# Side-chain swaps in a minibinder against PrgE

Target, the type III secretion system protein PrgE from Lactobacillales (possibly a single domain of it): MRYKRPTGNRNEKKEFALGVHEAEIKFVKMKQSSKGNDVFLMLLKGEEGETAFFNFTFGKDFTEENMNYLLASIEDHGVDIPDLAFDYSQETADFLKGQTVYILVEEKEFKGEVQHAVSAFFTQEEYEDFIVEQSENGTE

Starting binder, 81 residues: SRENRRIRRFLREYLRWARRQPPFEGEELRRQMRRLFRRLRERFPDSEAVRDAVAFLEEQMPYFDSLEDVIRFLLNFFADD

This is the structural model for those sequences.
């Protein structure tokens, strides 16, 4: 091990490390995107104080599938999924608030800058499979 | 949108300043959040989106542990598709 002097403020908020995590949906804000799409802006908090923001977009071909993975992640934490439409509504936002989920964090390049971004909600099986695969490949 | 770019530019400059400060906590954090909200209202007085975002943040202040996270919320709120 070579010594590296710490460079961060110990009181700074952490970004999530790459890979899979558990996170709580702290709030959900309904908004419109610049192109007029309906969006849930979500604050995700990790167990060690990590924060990330995620835009869940409605009205796309992938919306239904993405919502089902989000709900499955919630269900896998022991929550009974209610019989709701799970549409762009305050009722759906209120249900999502406070729920625990599995997330995947990946590098995202934007304008030459690399950042850690939430790319998916995982089922418990996907979360566990990722951990196994990561340990076999030594990927961090 | 041109207005969102102007808002994001203001927010990125504010974020750079905020990162240079010691972490704000407790009542000082709340004061700094309210200062940001005031500056946003003054700088973008005709933006319904700014009014909406700020009203939400005023109700949700306890969920934020840092001024940086408030600014990151706003940057995401005004992000282009």
């Amino acid at each position: 091990m070579r010594y590296k002097r710490p460079t961060g403020n110990r009181n700074e908020k952490k970004e999530f490390a790459l890979g899979v995590h558990e996170a709580e949906i702290k709030f959900v804000k309904m908004k419109q995107s610049s192109k007029g799409n309906d969006v849930f802006l979500m604050l995700l908090k990790g167990e060690e104080g990590e924060t990330a923001f995620f835009n869940f977009t409605f009205g796309k071909d992938f919306t239904e599938e993405n919502m089902n993975y989000l709900l499955a992640s919630i269900e896998d934490h022991g929550v009974d999924i209610p019989d709701l439409a799970f549409d762009y509504s305050q009722e759906t936002a209120d249900f999502l608030k406070g729920q625990t989920v599995y997330i995947l964090v990946e590098e995202k390049e934007f304008k030459g800058e690399v950042q850690h971004a939430v790319s998916a909600f995982f089922t418990q099986e996907e979360y566990e499979d990722f951990i196994v695969e990561q340990s076999e490949n030594g990927t961090e | 949108s041109r207005e969102n770019r102007r808002i994001r530019r203001f927010l990125r400059e504010y974020l750079r300043w905020a990162r240079r400060q010691p972490p704000f906590e407790g009542e000082e954090l709340r004061r700094q959040m309210r200062r940001l909200f005031r500056r946003l209202r003054e700088r973008f007085p005709d933006s319904e989106a700014v009014r909406d975002a700020v009203a939400f943040l005023e109700e949700q202040m306890p969920y934020f542990d840092s001024l940086e996270d408030v600014i990151r919320f706003l940057l995401n709120f005004f992000a282009d598709d």

The site lay across the target's strands, where Phe27, Leu41 and Phe53 offered a hydrophobic surface ringed by lysines. The starting binder covered it with helices 3 and 4, which supplied Phe56, Phe73 and Phe77. At the edges, the binder's Asp52 and Asp65 formed salt bridges with target Lys29 and Lys45, and its tail reached the target's Ser33 to Asn37.

All structures and effects on binding described here came from computation, and none was measured. Each design made its swaps in the binder that was best at the time, called the baseline.

## 1. Arg72 to Tyr, Asp80 to Ser

With Arg72 to Tyr and Asp80 to Ser, the complex was predicted to be less tight than the starting one. Arg72, on helix 4, had hydrogen-bonded to target Thr51 and lain against target Phe53, while Asp80 in the tail had hydrogen-bonded to target Ser34. Tyrosine lacks arginine's flexibility and serine is shorter than aspartate, so either could have broken a polar link. The variant could not be placed reliably, and both swaps were dropped.

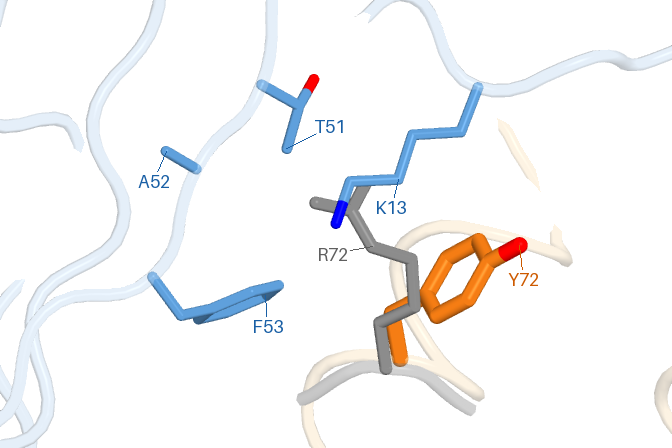
Arg72 to Tyr near target Lys13, Thr51 and Phe53, with the old side chain in gray, the new one in orange and target residues in blue. In every panel, a dashed line is a polar contact in that particular model; only those that persist from model to model count as bonds in the text.

## 2. Glu25 to Arg, Phe64 to Val, Asn76 to Gln

Given Glu25 to Arg, Phe64 to Val and Asn76 to Gln, the binder was expected to hold the target more avidly. Gln76, on helix 4, still rested on target Leu41 and Phe53, though the backbone hydrogen bond to target Lys31 was gone. The smaller Val64 only grazed target Phe27, and loop position 25 had no lasting contact before or after.

The binder also shifted, bringing its Phe56 onto target Val28 and its Gln60 onto target Phe27, with a hydrogen bond to target Lys97. This seating of helix 3 may have outweighed losses such as the bridge from binder Asp65 to target Lys45. No one swap could be credited, and all three entered the baseline.

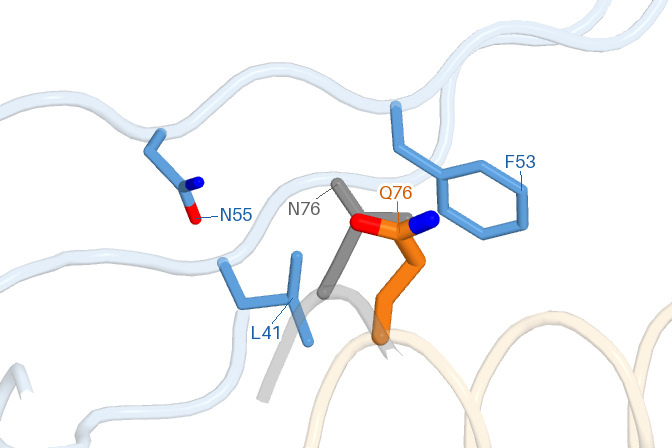
Asn76 to Gln beside target Leu41, Phe53 and Asn55.

## 3. Asp52 to Glu, Gln60 to Glu

When Asp52 to Glu and Gln60 to Glu were introduced into helix 3, predicted binding declined sharply. Glu52 kept the salt bridge to target Lys29 and added packing against it. Glu60 stayed on target Phe27 and turned the hydrogen bond with target Lys97 into a salt bridge. These favorable-looking contacts did not explain the fall, although a charge beside an aromatic ring can be costly to shield from water. Elsewhere, the binder's Phe73 lost touch with target Leu43. The baseline stood.

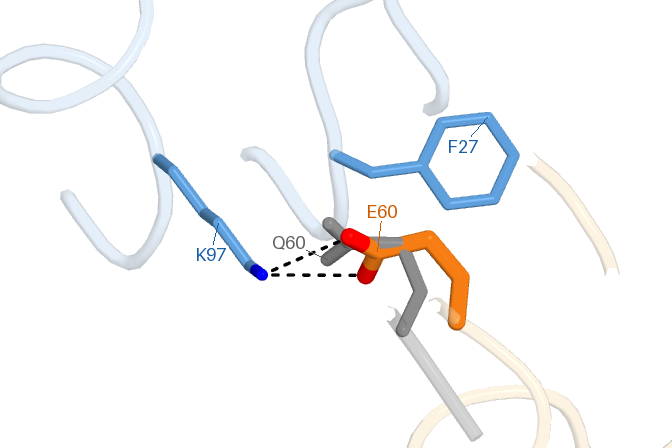
Gln60 to Glu with target Phe27 and Lys97.

## 4. Pro23 to Tyr, Phe56 to Leu, Gln76 to Met

The variant carrying Pro23 to Tyr, Phe56 to Leu and Gln76 to Met had a much lower computed affinity, and no dependable pose. Phe56 had spread over target Phe27, Val28 and Lys29, a stretch that leucine would probably cover less well. Met76 removed an amide beside target Leu41 and Phe53, while loop residue Pro23 had only brushed target Gly8. None of the swaps was kept.

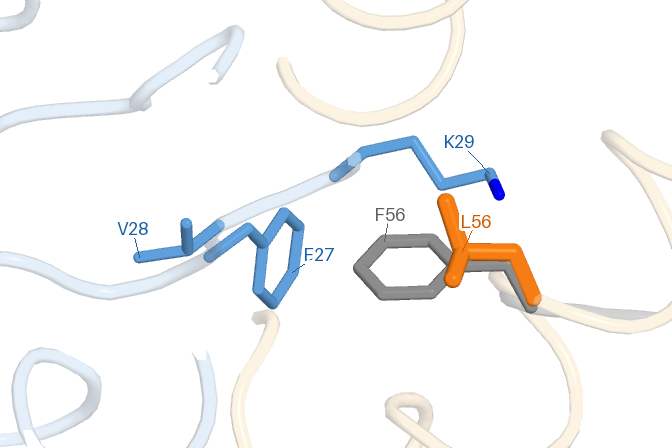
Phe56 to Leu over target Phe27, Val28 and Lys29, with the variant laid onto the earlier pose.

## 5. Asp52 to Asn, Gln60 to Glu, Phe77 to Tyr

After Asp52 to Asn, Gln60 to Glu and Phe77 to Tyr, the modelled interface was plausibly far less stable. Neutral Asn52 could not preserve the salt bridge to target Lys29, and Glu60 again put a charge where glutamine had met target Phe27. Tyr77 added a hydroxyl to a ring that had nestled among target Lys29, Lys31 and Leu41. With the binder's position uncertain, the causes could not be separated, and the design was set aside.

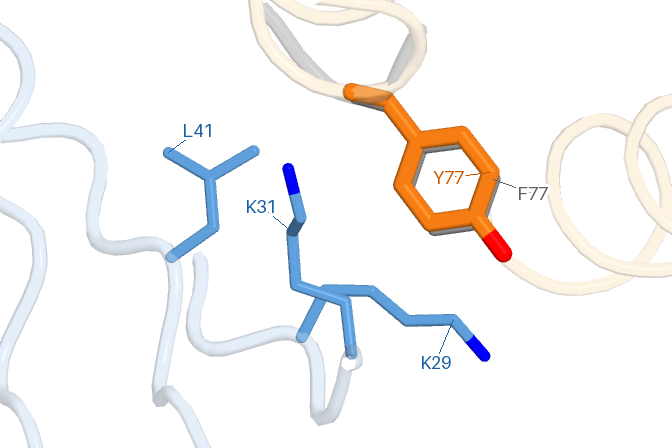
Phe77 to Tyr among target Lys29, Lys31 and Leu41.

## 6. Gln60 to Glu, Ser66 to Tyr

Computed scoring placed Gln60 to Glu with Ser66 to Tyr below the baseline. Ser66, in the loop before helix 4, had made no persistent contact, whereas tyrosine reached target Lys13 and Thr51 and hydrogen-bonded to the backbone of target Gly49. Glu60 again bridged to target Lys97. Since Glu60 had also appeared in designs 3 and 5, it was the likelier liability, but neither swap was carried forward.

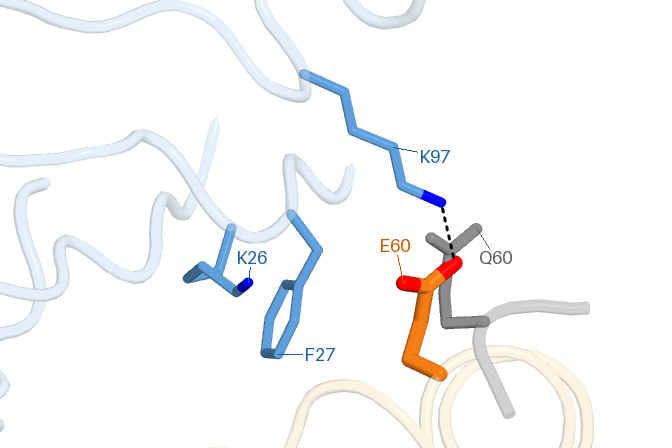
Gln60 to Glu near target Lys26, Phe27 and Lys97.

## 7. Phe56 to Glu, Asp81 to Trp

The complex formed by the Phe56 to Glu and Asp81 to Trp variant was predicted to be much weaker, with no trustworthy arrangement of the chains. Glutamate replaced the ring that had covered target Phe27 to Lys29, probably a poor trade even beside a lysine. Tryptophan put a bulky group at the tail's end, where the backbone had hydrogen-bonded to target Ser34. Both were discarded.

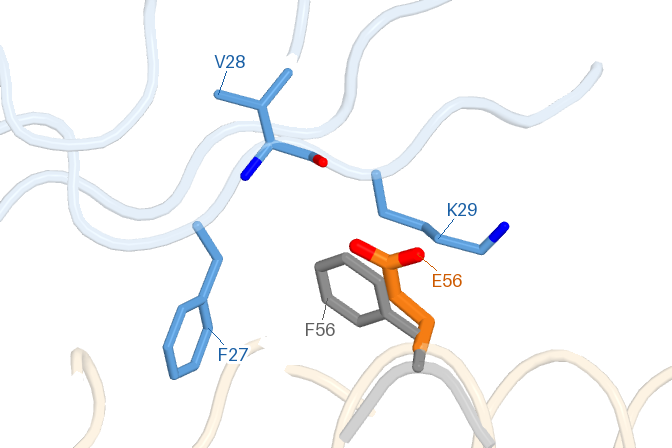
Phe56 to Glu by target Phe27, Val28 and Lys29, with the variant laid onto the earlier pose.

## 8. Gln60 to Met, Asp69 to Glu, Asp81 to Glu

With Gln60 to Met, Asp69 to Glu and Asp81 to Glu, the binder was expected to grip the target far less well. Methionine could not reproduce Gln60's hydrogen bond to target Lys97. Asp69, on helix 4, had engaged target Lys45 and Thr51, and an extra methylene may have carried its charge out of position. Glu81 similarly lengthened the tail residue near target Ser34. No reliable pose was available to test these ideas, and the baseline remained.

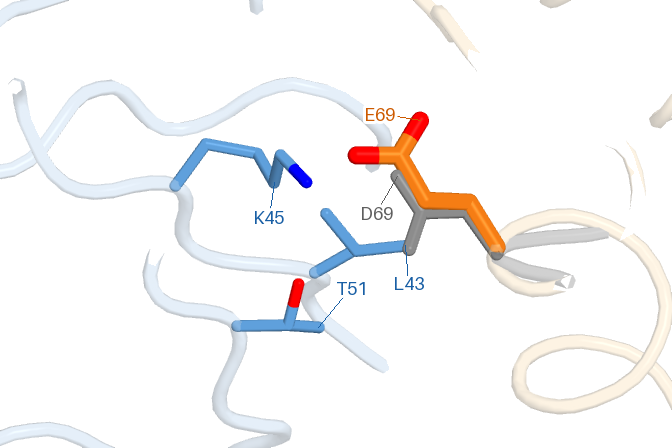
Asp69 to Glu near target Leu43, Lys45 and Thr51, with the variant laid onto the earlier pose.

## 9. Arg20 to Ser, Asp52 to Arg

Putting Arg20 to Ser and Asp52 to Arg into the baseline caused a steep decline in predicted binding and left the pose uncertain. Arg20, on helix 1, had scarcely met target Asn9. The charge reversal at 52 was the more probable cause, since it set a positive group where aspartate had paired with target Lys29. Neither swap was retained.

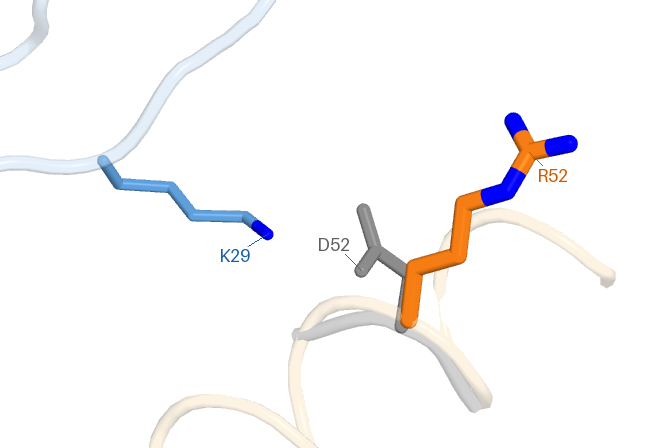
Asp52 to Arg next to target Lys29.

## 10. Arg19 to Gln, Phe73 to Leu

The predicted affinity of the Arg19 to Gln and Phe73 to Leu variant decreased greatly, and it found no convincing pose. Removing the charge of Arg19, on helix 1, should have eased repulsion from nearby target Lys13. Phe73, however, had sat at the center of the site against target Phe27, Lys29, Leu41, Leu43 and Phe53, and leucine was probably too small to span them. The pair was dropped.

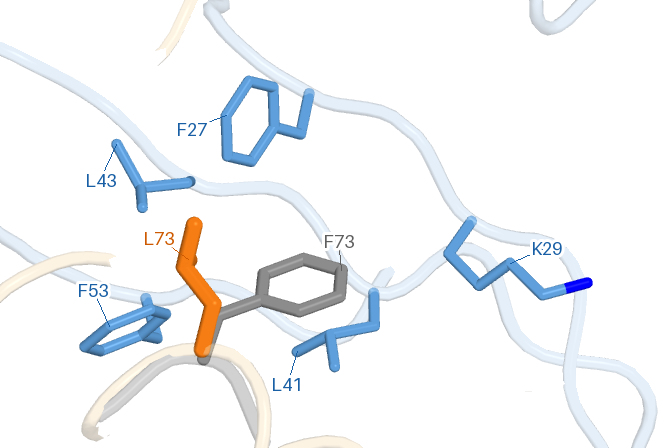
Phe73 to Leu among target Phe27, Lys29, Leu41, Leu43 and Phe53, with the variant laid onto the earlier pose.

## 11. Glu68 to Gln, Arg72 to Val

Following Glu68 to Gln and Arg72 to Val on helix 4, the modelled interface was plausibly much less stable. Glu68 had leaned on target Lys13, but neutral Gln68 met target Asn11 and hydrogen-bonded to its backbone. Val72 still touched target Phe53 but no longer reached target Thr51. Less charge complementarity, less coverage and valine's low helix propensity could all have contributed. The baseline was unchanged.

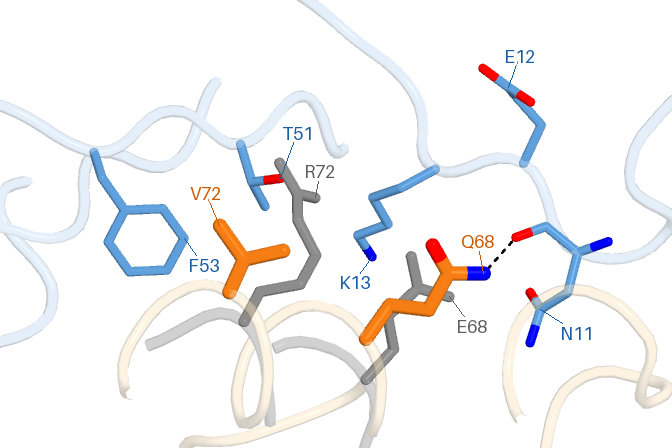
Glu68 to Gln and Arg72 to Val with target Asn11, Lys13, Thr51 and Phe53.

## 12. Arg19 to Tyr, Asp52 to Thr, Phe73 to Leu

The calculation put Arg19 to Tyr, Asp52 to Thr and Phe73 to Leu far below the baseline, without settling on a pose. Tyr19 removed the like charge near target Lys13, but Thr52 gave up the acid facing target Lys29, and Leu73 again shrank the central side chain. The parallel with design 10 pointed toward Leu73 without isolating it. All three were discarded.

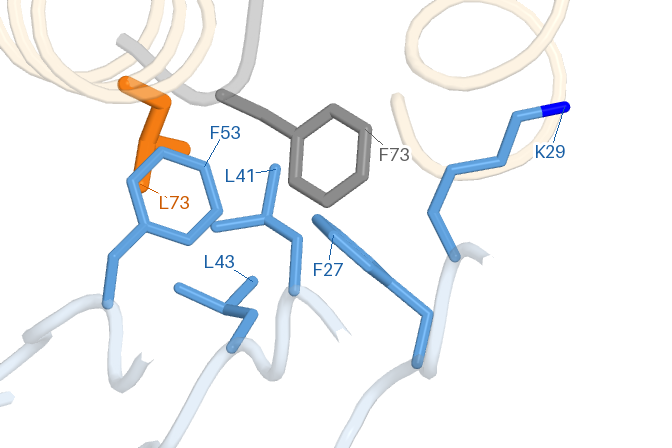
Phe73 to Leu with target Phe27, Lys29, Leu41, Leu43 and Phe53.

## 13. Ser66 to Tyr, Leu74 to Phe

With Ser66 to Tyr and Leu74 to Phe, the complex was predicted to be much tighter than the baseline's. Where serine had offered no stable contact, Tyr66 lay against target Asn11, Glu12, Lys13 and Thr51 and hydrogen-bonded to the backbone of target Gly49. The binder's acids changed partners, Asp65 moving from target Lys26 to Lys45 and Asp69 from target Lys45 to Lys13.

Position 74, on helix 4, stayed clear of the target, so Phe74 may have acted through the binder's own packing. Tyr66 had made similar contacts in design 6, so the different outcome could have reflected keeping Gln60, adding Phe74, or both. This pair joined the baseline.

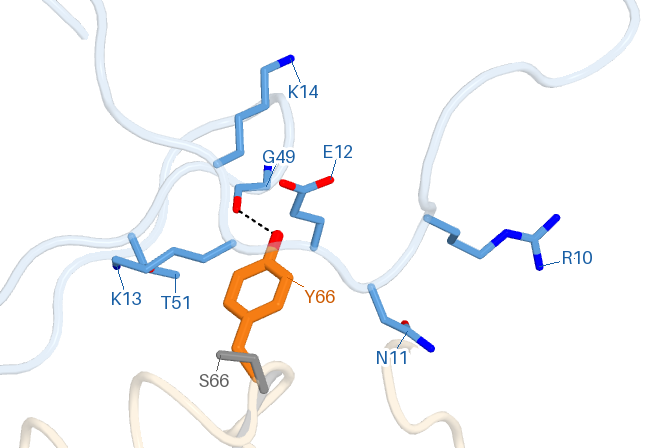
Ser66 to Tyr by target Asn11, Glu12, Lys13, Gly49 and Thr51, with the old binder laid onto the new pose.

## 14. Phe56 to Tyr, Asp65 to Pro, Asp69 to Lys

Carrying Phe56 to Tyr, Asp65 to Pro and Asp69 to Lys, the binder was expected to bind far less avidly, and its placement was unreliable. Pro65 removed the acid paired with target Lys45 and constrained the loop. Lys69 put a positive charge where aspartate had bridged to target Lys13. These changes could have masked any effect of Tyr56's hydroxyl near target Phe27 to Lys29. None was kept.

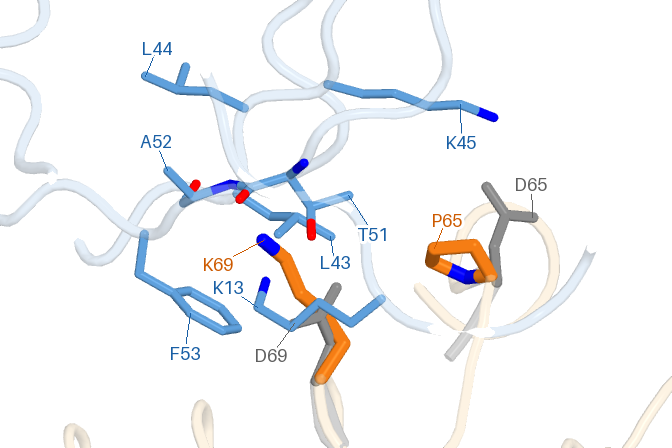
Asp69 to Lys and Asp65 to Pro near target Lys13, Lys45, Thr51 and Phe53, with the variant laid onto the earlier pose.

## 15. Arg25 to Ala, Phe73 to Trp

Once Arg25 to Ala and Phe73 to Trp were introduced, computed binding declined markedly. Ala25 still touched target Asn11, and Trp73 met target Phe27, Lys29, Leu41 and Phe53 just as phenylalanine had, so these contacts did not account for the drop. The binder's Gln76 lost a hydrogen bond to target Asn55 and its Asp69 left target Phe53, suggesting that the larger ring may have nudged helix 4. The baseline stood.

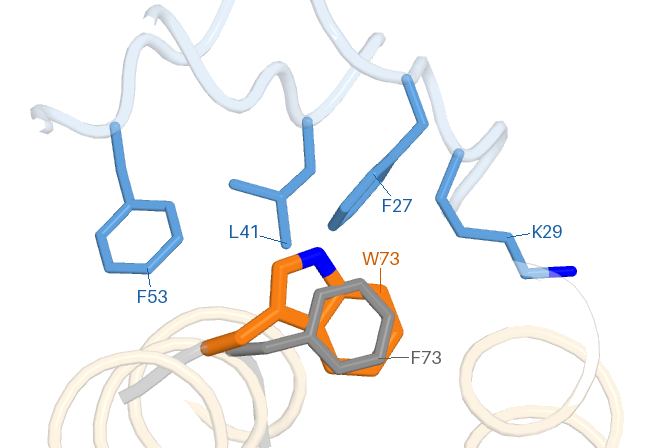
Phe73 to Trp against target Phe27, Lys29, Leu41 and Phe53.

## 16. Asp52 to Glu, Val70 to Ala

The Asp52 to Glu and Val70 to Ala variant's predicted affinity increased. The longer Glu52 preserved the salt bridge to target Lys29 and also packed along that side chain, while the binder's Gln76 gained a backbone hydrogen bond to target Lys31. Position 70, on helix 4, made no sustained target contact with either residue.

Both new residues favor helices more than the old ones, which may have helped. Glu52 had made the same contacts in design 3, so its effect apparently depended on the accompanying residues. Both swaps entered the baseline.

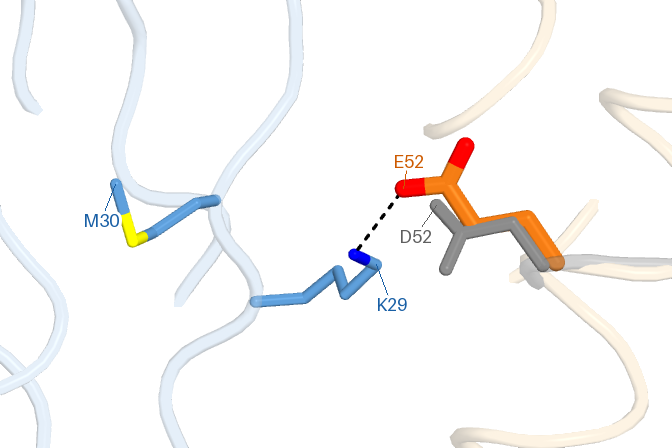
Asp52 to Glu beside target Lys29 and Met30.

## 17. Gln60 to Asn, Tyr66 to Asn, Asp81 to Asn

After Gln60 to Asn, Tyr66 to Asn and Asp81 to Asn, the modelled interface was plausibly less stable. The shorter Asn60 stayed on target Phe27 but lost the hydrogen bond to target Lys97. Asn66 gave up tyrosine's hold on target Lys13, Gly49 and Thr51 and only skimmed target Glu12. Asp81 had hydrogen-bonded along target Ser33 to Lys35, whereas Asn81 hardly reached that lysine. Any of these losses could have mattered, and the design was not adopted.

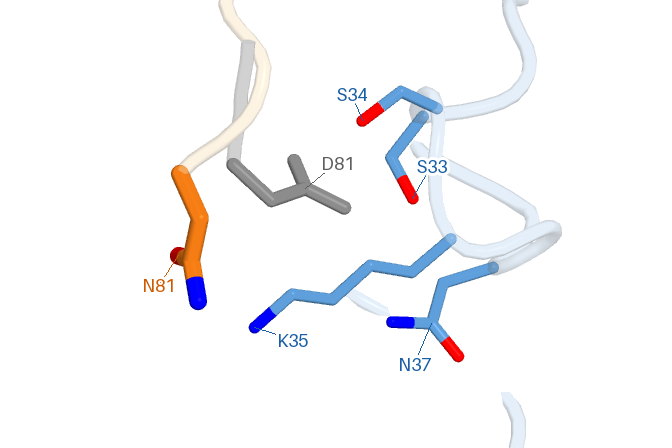
Asp81 to Asn near target Ser33, Ser34, Lys35 and Asn37.

## 18. Leu57 to Ile, Tyr63 to His, Glu68 to Val

Computed scoring ranked Leu57 to Ile, Tyr63 to His and Glu68 to Val beneath the baseline. On helix 3, Ile57 kept the contact with target Phe27, but His63 touched only target Lys26, where tyrosine had also reached target Lys97. Val68 still met target Lys13 without offering a negative charge, and the binder's Asp69 lost its salt bridge to that lysine. Weaker engagement of the lysines was a reasonable explanation. The swaps were dropped.

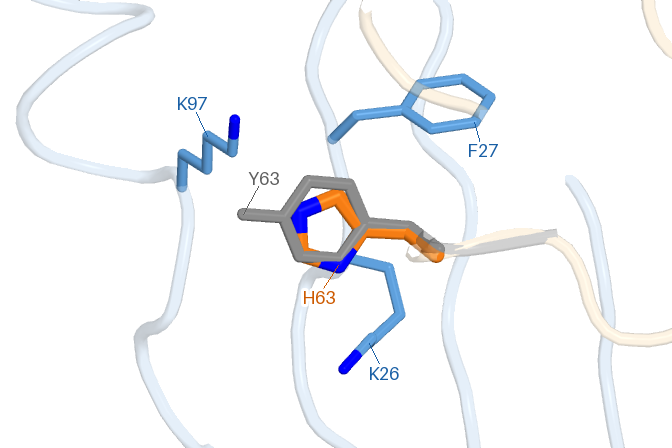
Tyr63 to His with target Lys26, Phe27 and Lys97.

## 19. Phe24 to Ile, Phe56 to Leu

With Phe24 to Ile and Phe56 to Leu, the complex was predicted to be far looser, and no credible pose emerged. Loop residue Phe24 had only glanced against target Asn11, though it may have supported the binder's fold. As in design 4, Leu56 removed the ring covering target Phe27, Val28 and Lys29, making it the stronger suspect. Neither swap was kept.

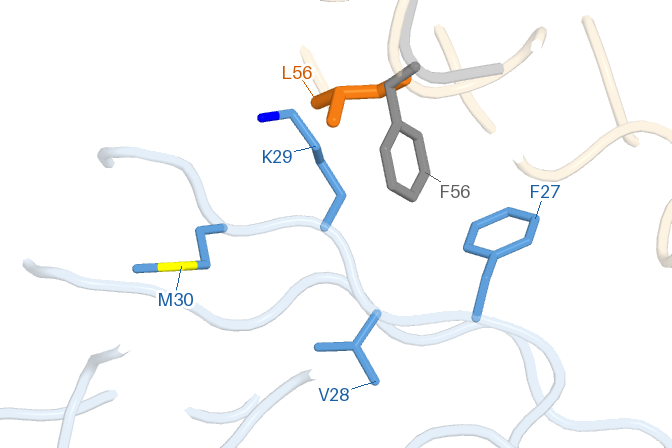
Phe56 to Leu over target Phe27 to Met30, with the variant laid onto the earlier pose.

## The final binder

Design 16 was the best overall: SRENRRIRRFLREYLRWARRQPPFRGEELRRQMRRLFRRLRERFPDSEAVREAVAFLEEQMPYVDYLEDAIRFFLQFFADD

It carried Glu25 to Arg, Asp52 to Glu, Phe64 to Val, Ser66 to Tyr, Val70 to Ala, Leu74 to Phe and Asn76 to Gln. Its interface was modelled with confidence, and its predicted binding was far better than the starting binder's.

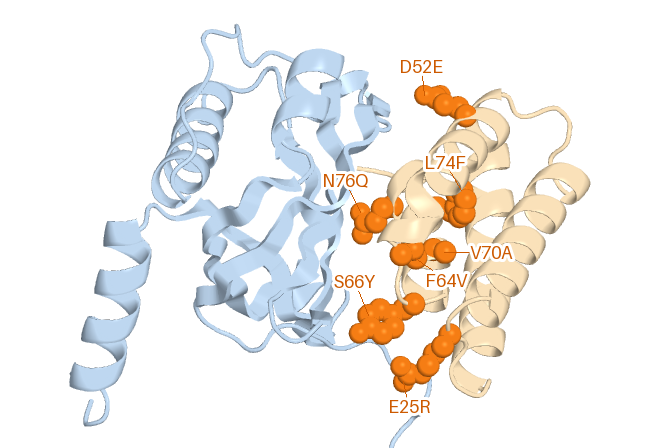
The final complex, with the target in pale blue, the binder in pale orange and the side chains that differ from the start as orange spheres.

## What PrgE wanted from a binder

Swaps always came in groups, so each preference was an inference. The predictions favored an aromatic center, with binder Phe56 over target Phe27 to Lys29, Phe73 between target Phe27, Leu41 and Phe53, and Phe77 against target Lys29 and Lys31. Every design that replaced one of these rings fared much worse, even with another aromatic residue.

Around that center, they favored acids facing the target's lysines: binder Glu52 or Asp52 at Lys29, Asp65 at Lys45, Glu68 and Asp69 at Lys13, and Asp81 by the target's Ser33 to Lys35. They also favored side chains long enough to combine packing with hydrogen bonding, namely binder Gln60 at target Phe27 and Lys97, Tyr66 at target Thr51 and Gly49, and Gln76 at target Leu41, Phe53 and Asn55. The binder's Tyr63 and Arg72 covered the edges.

The predictions disfavored designs that neutralized or reversed those acids, or shortened the side chains at the rim. They did not reward every added acid either: each design with binder Glu60 fell below its baseline, even when it formed a salt bridge to target Lys97.